Redesigning a minibinder against the flagellar protein FlbD

The target is the flagellar protein FlbD, and the site poses a mixed chemical problem. Part of it is the exposed edge of a strand, which offers backbone hydrogen bonds to any strand laid beside it. Close by are greasy side chains that need to be covered, a positively charged arginine that calls for a partner, and a helical surface lined with small alanines and valines. A binder has to satisfy all of these at once. The structures and outcomes here are all computed: each effect was inferred by comparing a prediction model's assessment of the interface before and after a change, and nothing was measured.

Target sequence, FlbD: MIAVTRRNGTCFALNPDLIERVEATPDTVITLVGGTRYVVTESVEQVVAEVRDFRAAVISAADFVQHSPSQRAGLHAVRDSDI

Starting binder, a minibinder of 94 residues: SALAALRAAAMAMLLAAAGQSSAKAFYKTYDWLKEEAKKQGLKVEEKTDEDGNRVLVIRDNGRVLLARIDLKNGVFELKENPDNEPPFPPPLSS

Co-folded model of the target and the binder:
Amino acid sequence: MIAVTRRNGTCFALNPDLIERVEATPDTVITLVGGTRYVVTESVEQVVAEVRDFRAAVISAADFVQHSPSQRAGLHAVRDSDI
Amino acid sequence: SALAALRAAAMAMLLAAAGQSSAKAFYKTYDWLKEEAKKQGLKVEEKTDEDGNRVLVIRDNGRVLLARIDLKNGVFELKENPDNEPPFPPPLSS
Repeated sequence: MIAVTRRNGTCFALNPDLIERVEATPDTVITLVGGTRYVVTESVEQVVAEVRDFRAAVISAADFVQHSPSQRAGLHAVRDSDI
Repeated sequence: SALAALRAAAMAMLLAAAGQSSAKAFYKTYDWLKEEAKKQGLKVEEKTDEDGNRVLVIRDNGRVLLARIDLKNGVFELKENPDNEPPFPPPLSS
């Protein structure tokens, strides 16, 4: 999830996998795959950085599991489809 | 305030949920907010909006914290208002 703030001060967690595009006009608008649009206070660059940091955190969490001391012995049912 | 602390904790839970599905993270955070608000003696109400989305309403001394799960759009919204303000504003029409 990434955190964004609407102009009215509402904060929300957003699944970045559902973002279709992010535009500045001149306000930042996030368009979701369903056509829903939010105007946010973050810049396009800030939103892109948050998505990148989230994806890096997901990768690091998966890598940490792979490098755990007991390998993945305690994760017997772990599959890629279980994300 | 108690509501501000709950809002901040809920957002932190959502952001820390790397590697979980959106739905799982959203329901976990929603349930935690409900239980924690009850433990603090706050007034808790659950509603469904016109689109079928779950809404949690937590009230404290004329203030309200609103939490809304929108699984279709993958959004968990949090808003803290005075009790007399309108609920979540709609998204922009496309």

In the starting model, the binder's strand 4 (residues 74 to 79) pairs with target residues 11 to 15. Its first helix covers the greasy residues near the target's N-terminus, and its proline-rich tail runs past Arg6 towards Arg37. Each round below was compared with the working design of the moment.

The first round made one mutation in strand 4, E77Y. Predicted affinity fell sharply, and the starting design stayed in place. Glu77 had formed a salt bridge with the target's Arg6 and packed against Thr10 and Phe12. The model could not place the tyrosine variant with confidence, so its new contacts are unknown. A likely reason for the fall is that tyrosine carries no negative charge to pair with Arg6.

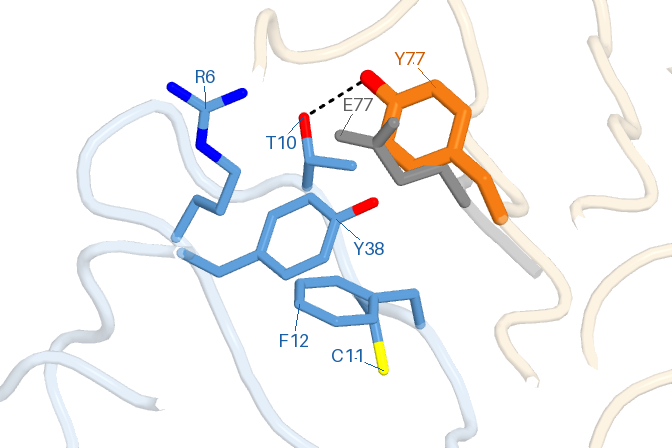
Close-up of E77Y, with the old side chain in gray, the new one in orange and target residues Arg6, Thr10, Cys11, Phe12 and Tyr38 in blue. These views use one predicted model apiece and draw its polar contacts as dashes; the discussion ignores those that don't recur across predictions.

The next round combined L78M/F88P/L92I, one mutation in strand 4 and two in the tail. Predicted binding was weaker, and the set was dropped. Leu78 and Leu92 had made backbone hydrogen bonds with Cys11 and Arg37, Leu92 also covered Arg37 and Val39, and Phe88 lay on Thr10. Again the variant had no reliable placement, so the loss cannot be assigned to any one mutation.

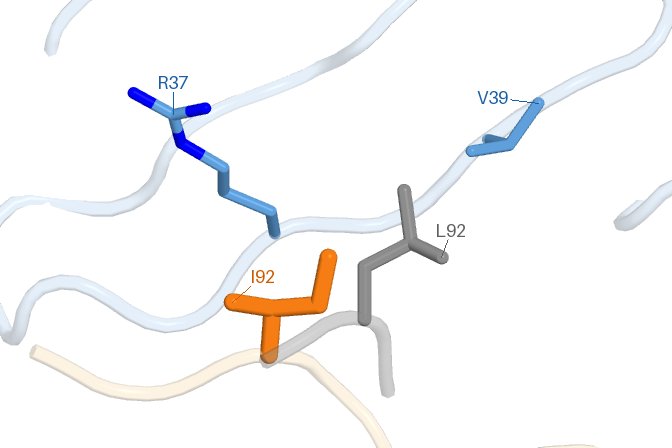
Close-up of L92I, with target residues Arg37 and Val39.

A12N/A18L/G19L came next, with one mutation in helix 1 and two in the loop after it. The modelled interaction became much stronger, and all three were carried forward. Ala18 had touched only Val58, whereas Leu18 reached Phe54, Ala57, Val58 and Ala61. Gly19 had made almost no contact, whereas Leu19 covered Ala61 and Ala62. Residue 12 had no steady contact before or after. Some tail contacts with Thr10, Asn8 and Arg6 disappeared, yet the balance was strongly favorable. The two leucines probably helped by burying more greasy surface, though the mutations were not separated.

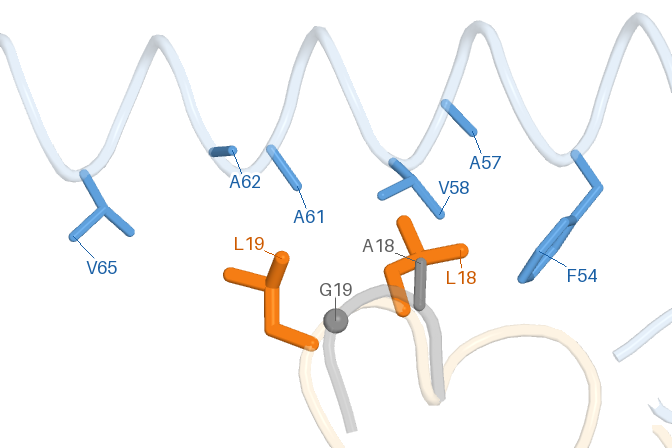
Close-up of A18L and G19L, with target residues Phe54, Ala57, Val58, Ala61, Ala62 and Val65.

E50K, a single mutation in a loop away from the target, followed. Predicted affinity increased, and Lys50 joined the working design. Neither side chain touched the target, and the only contact change was the return of Phe88 to Thr10. Position 50 sits between Asp49 and Asp51, so lysine may have eased a cluster of negative charge within the binder. The contacts themselves do not settle it.

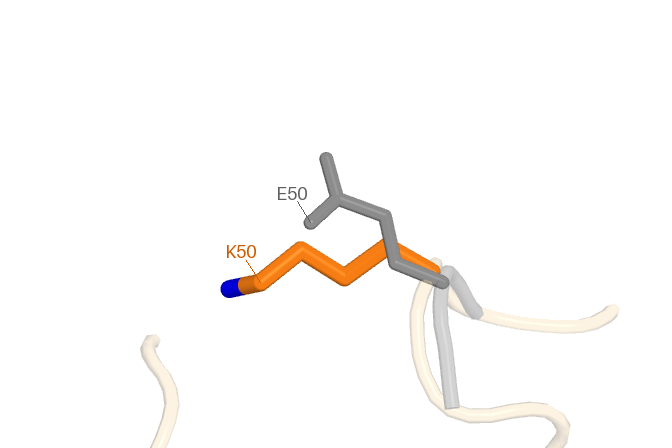
Close-up of E50K, where no target residue is close enough to be drawn.

The following round joined Q20M/S22A/F26M, around the start of helix 2. Predicted binding was stronger, and the three were kept. Ser22 had by then been resting on the target's Met1; Ala22 touched both Met1 and Asn15. Met26 kept the contact with Met1 that Phe26 had made, and the binder's Leu14 gained one. Residue 20 touched nothing steadily. Less polar surface around Met1 is a plausible cause, but the gain belongs to the set.

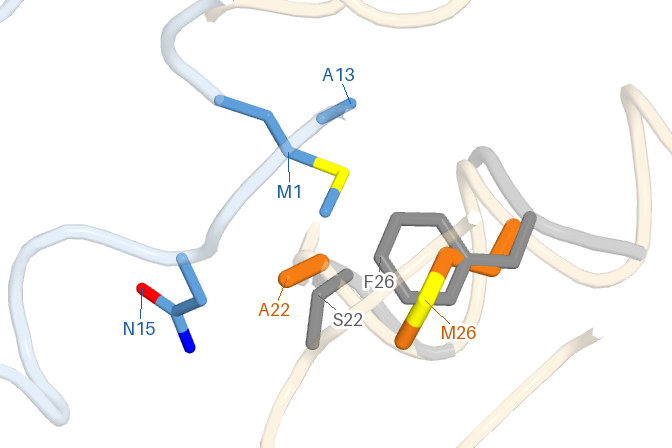
Close-up of S22A and F26M, with target residues Met1, Ala13 and Asn15.

Y27R changed another helix 2 residue. Predicted affinity was essentially unchanged, so the working design stood. Neither Tyr27 nor Arg27 had a steady target contact. Elsewhere the binder's Arg68 gained a hydrogen bond to Tyr38, while Asn73 lost its packing on Thr36. The position probably tolerates such different side chains because it lies off the interface.

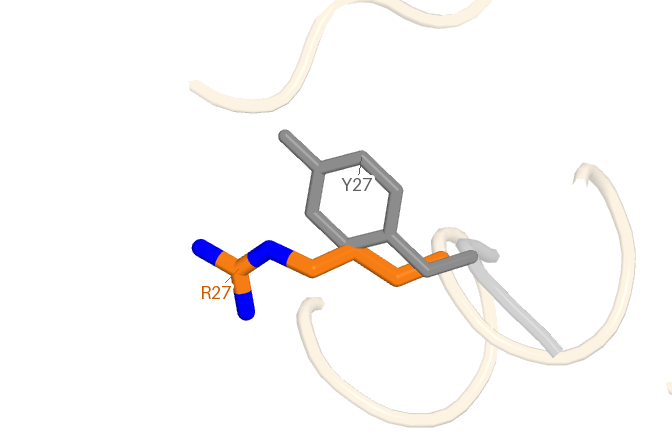
Close-up of Y27R, where no target residue is close enough to be drawn.

A16L/A17V/K72E placed two mutations in the loop after helix 1 and one in the loop before strand 4. Predicted affinity decreased, and the set was rejected. Residues 16 and 17 made no steady contact in either version, and residue 72 only grazed the target's Leu18. The binder's Arg68 even moved out of the range where it had faced Arg6, like charge to like. The contacts therefore leave the loss unexplained.

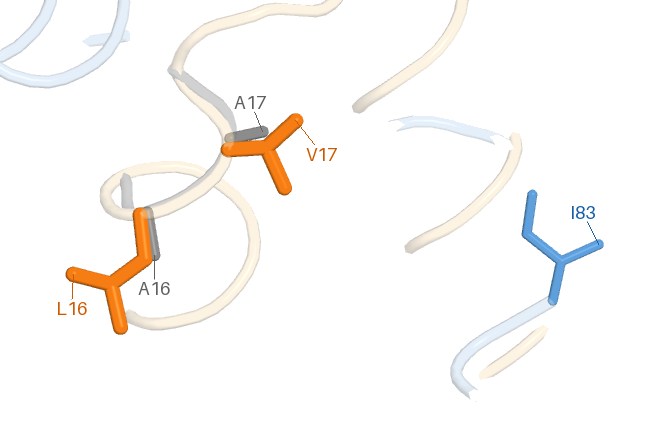
Close-up of A17V and A16L, with target residue Ile83.

L78R put a charge in the middle of strand 4. The modelled interaction became far weaker, and Leu78 was retained. Its backbone had been hydrogen bonded to that of Cys11, and the arginine variant could not be placed confidently. As a single mutation this is clear evidence about the position, and it suggests that a long, charged side chain is poorly accommodated where a greasy one had been.

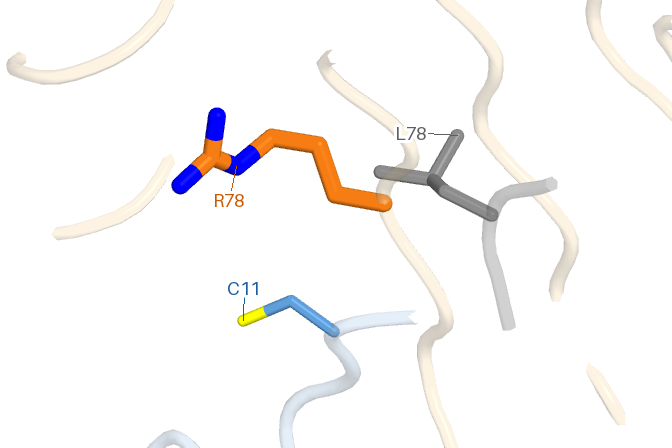
Close-up of L78R, with target residue Cys11.

A16V/V75G/F76M returned to the loop and to strand 4. Predicted binding was much weaker, and nothing was kept. Val75 had packed on Phe12 and Tyr38, and the backbone of Phe76 had paired with that of Ala13. No confident placement emerged for the variant. Glycine has no side chain to cover Phe12 and Tyr38, which may account for part of the loss, but the other two mutations could also have contributed.

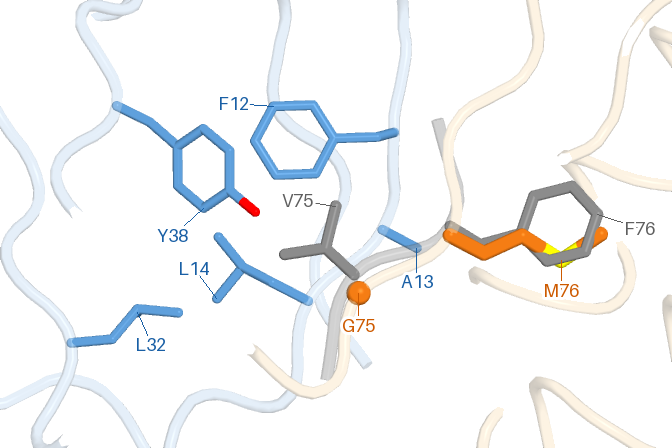
Close-up of V75G and F76M, with target residues Phe12, Ala13, Leu14, Leu32 and Tyr38.

A16I/L19Y/L92M was the next combination. Predicted affinity fell, and the working design was unchanged. Leu19 had covered Ala61, Ala62 and Val65; Tyr19 kept Ala61 and Val65 and gained a hydrogen bond to the backbone of Ala61, but lost Ala62. Met92 kept its backbone bond to Arg37 but not its contact with Val39, and Leu18 came away from Val58. Tyrosine's bulk and polarity may suit this small, greasy patch less well, though its share of the loss is unknown.

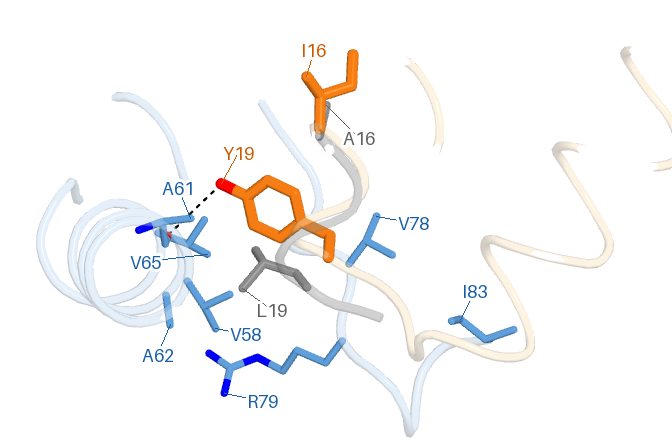
Close-up of L19Y and A16I, with target residues Val58, Ala61, Ala62, Val65, Val78, Arg79 and Ile83.

A22W tested a very large side chain near Met1. Predicted binding was weaker, and Ala22 remained. Trp22 touched the same two residues as alanine, Met1 and Asn15. Pro89 gained a contact with Asn8, but Leu14 lost its hold on Met1. Tryptophan's size probably disturbed the neighboring packing without adding a new partner of its own.

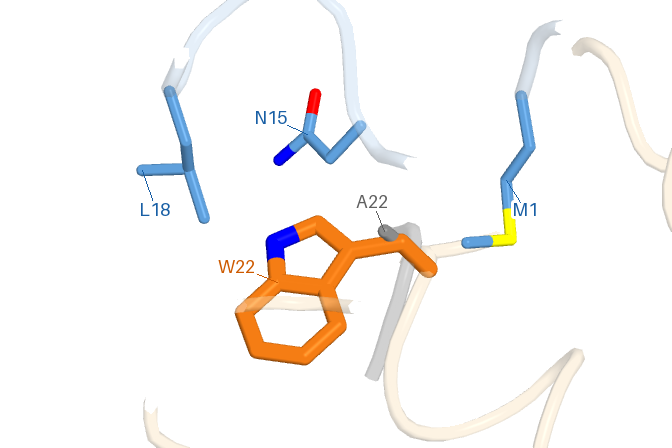
Close-up of A22W, with target residues Met1, Asn15 and Leu18.

L19G/K24A/L92I combined a loop, a helix 2 and a tail mutation. The modelled interaction got weaker, and the set was discarded. Gly19 lost all contact with Ala61, Ala62 and Val65. Ile92 kept the backbone bond to Arg37 but dropped Val39, while residue 24 touched nothing in either form. The missing greasy side chain at position 19 is a reasonable suspect, though not an isolated one.

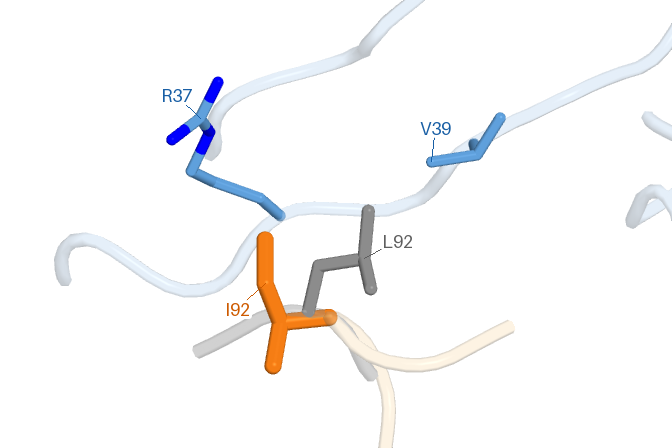
Close-up of L92I, with target residues Arg37 and Val39.

R7K/L15F/F88M altered helix 1 twice and the tail once. Predicted affinity dropped by a large margin, and the working design held. Phe15 left Ile2 and Ala3 for Phe54, and Met88 lost Thr10. Glu77 also lost its salt bridge with Arg6, and Pro89 its backbone hydrogen bond to the same residue. Losing the charge pairing at Arg6 probably mattered, but which mutation caused it is unclear.

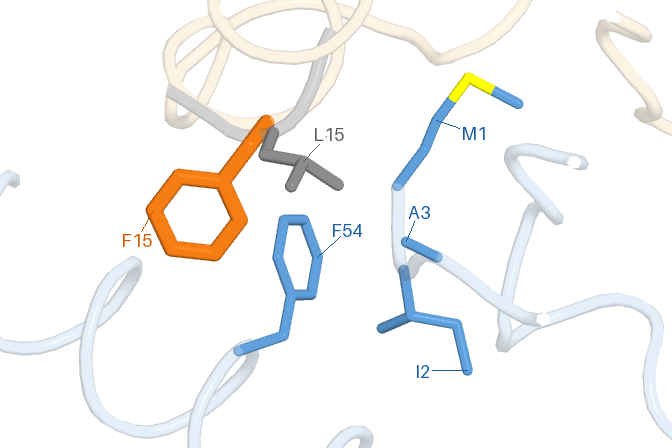
Close-up of L15F, with target residues Met1, Ile2, Ala3 and Phe54.

R7K/K79E/P89R reused one of those mutations with two others. Predicted binding came out about level, so nothing was carried forward. Arg89 kept the backbone hydrogen bond to Arg6 but no longer packed on it. Glu79 settled on Thr10, while Glu77 and Phe88 moved off it. These small exchanges seem to have cancelled out.

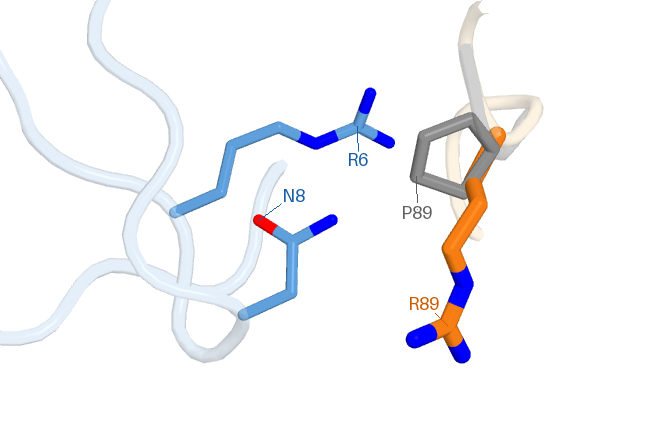
Close-up of P89R, with target residues Arg6 and Asn8.

F76M/L78Y/P89D changed two strand 4 residues and one in the tail. The modelled interaction was far weaker, and the set was rejected. Yet the backbone bonds to Ala13, Cys11 and Arg6 all survived, and Asp89 added a hydrogen bond to Asn8. Glu77 and Phe88 lost Thr10, but the same losses had cost nothing overall one round earlier. The contacts do not explain so large a drop.

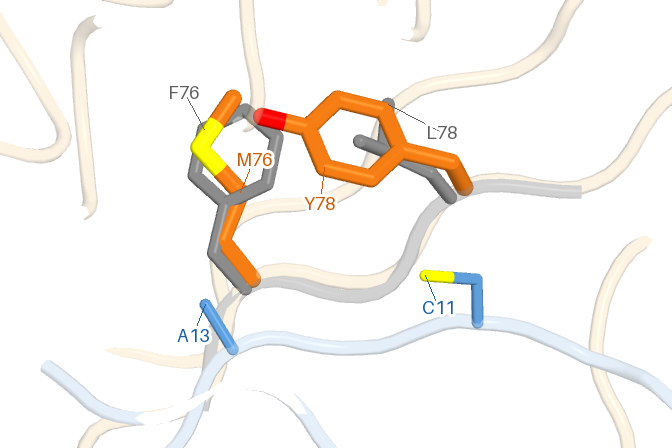
Close-up of F76M and L78Y, with target residues Cys11 and Ala13.

E77P/L78K/P91F struck strand 4 twice and the tail once. Predicted affinity fell steeply, and none of it was kept. Before the change, Glu77 held Arg6, Leu78 paired with Cys11, and Pro91 packed on Thr36 and Tyr38. The variant had no confident placement. Proline cannot replace glutamate's charge opposite Arg6, a likely contributor among three possible ones.

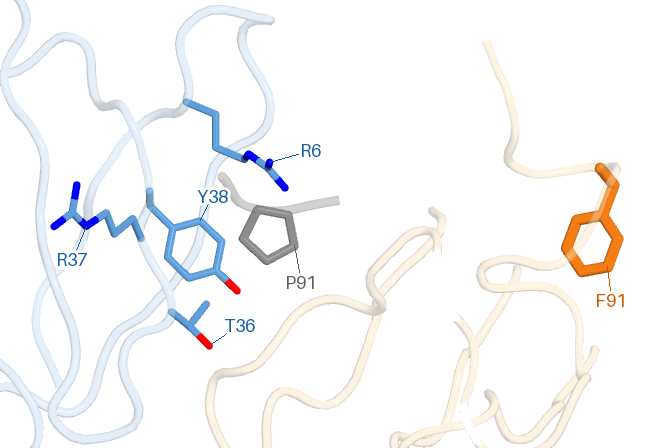
Close-up of P91F, with the variant laid onto the earlier design's pose and target residues Arg6, Thr36, Arg37 and Tyr38.

L19G/V55I/L92P was the last set tried. Predicted binding was much weaker, and the working design stood. Gly19 again lost its whole patch, and Pro92 lost both the backbone bond to Arg37 and the packing around it. Phe88 and Pro89 also lost contacts, with Thr10 and Arg6, while residue 55 touched nothing. Proline lacks a backbone N–H, which may make it a poor replacement in this paired stretch.

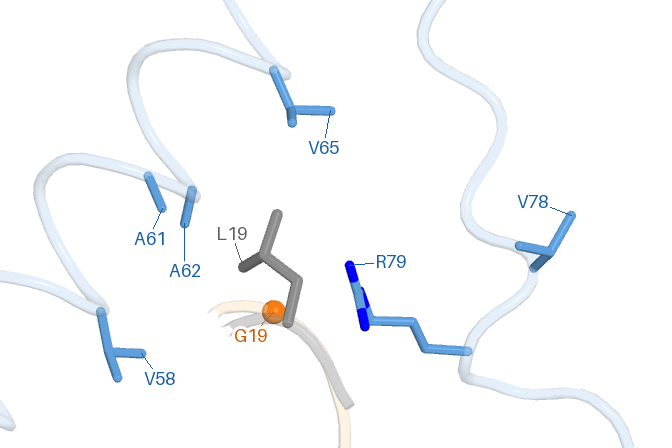
Close-up of L19G, with target residues Val58, Ala61, Ala62, Val65, Val78 and Arg79.

The best design overall was therefore the one reached with Q20M/S22A/F26M, which also carries A12N/A18L/G19L and E50K. Its predicted affinity is far above that of the start, and its interface is modelled with confidence.

Final binder: SALAALRAAAMNMLLAALLMSAAKAMYKTYDWLKEEAKKQGLKVEEKTDKDGNRVLVIRDNGRVLLARIDLKNGVFELKENPDNEPPFPPPLSS

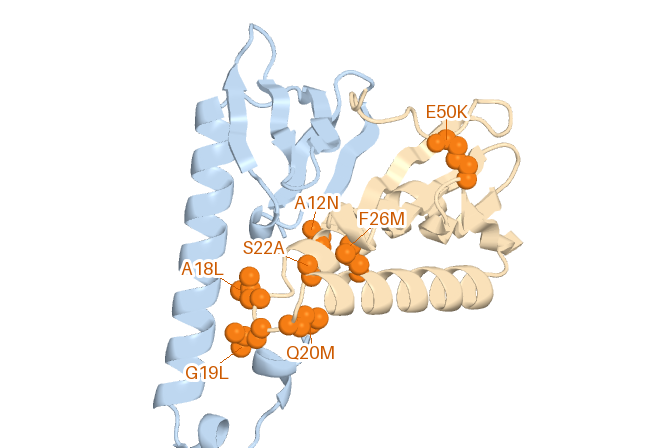
The whole final complex, with the target in pale blue, the binder in pale orange and the side chains that differ from the start as orange spheres.

The predictions favor a binder that meets each part of this site in kind. Opposite Arg6 they favor an acid at position 77: losing it to tyrosine alone was very costly, and the set containing proline did no better. Strand 4 should keep its backbone pairing with residues 11 to 15. Leucine is the safest choice at 78, where arginine alone was very damaging and methionine, tyrosine and lysine all appeared in losing sets. Valine at 75 covers Phe12 and Tyr38, and the set that put glycine there fared badly.

The helical patch from Phe54 to Val65 appears to want mid-sized greasy side chains, and leucines at 18 and 19 supply them. Glycine and tyrosine at 19 appeared only in weaker sets, always with other changes. Around Met1, the predictions favor a small residue at 22, where tryptophan alone was worse, with greasy neighbors at 14 and 26. In the tail, leucine at 92 pairs with Arg37 and covers Val39; its replacements all came in losing combinations, so its own weight remains uncertain. Contact alone is not a complete guide, since Lys50 helped without touching the target and some losses had no visible cause.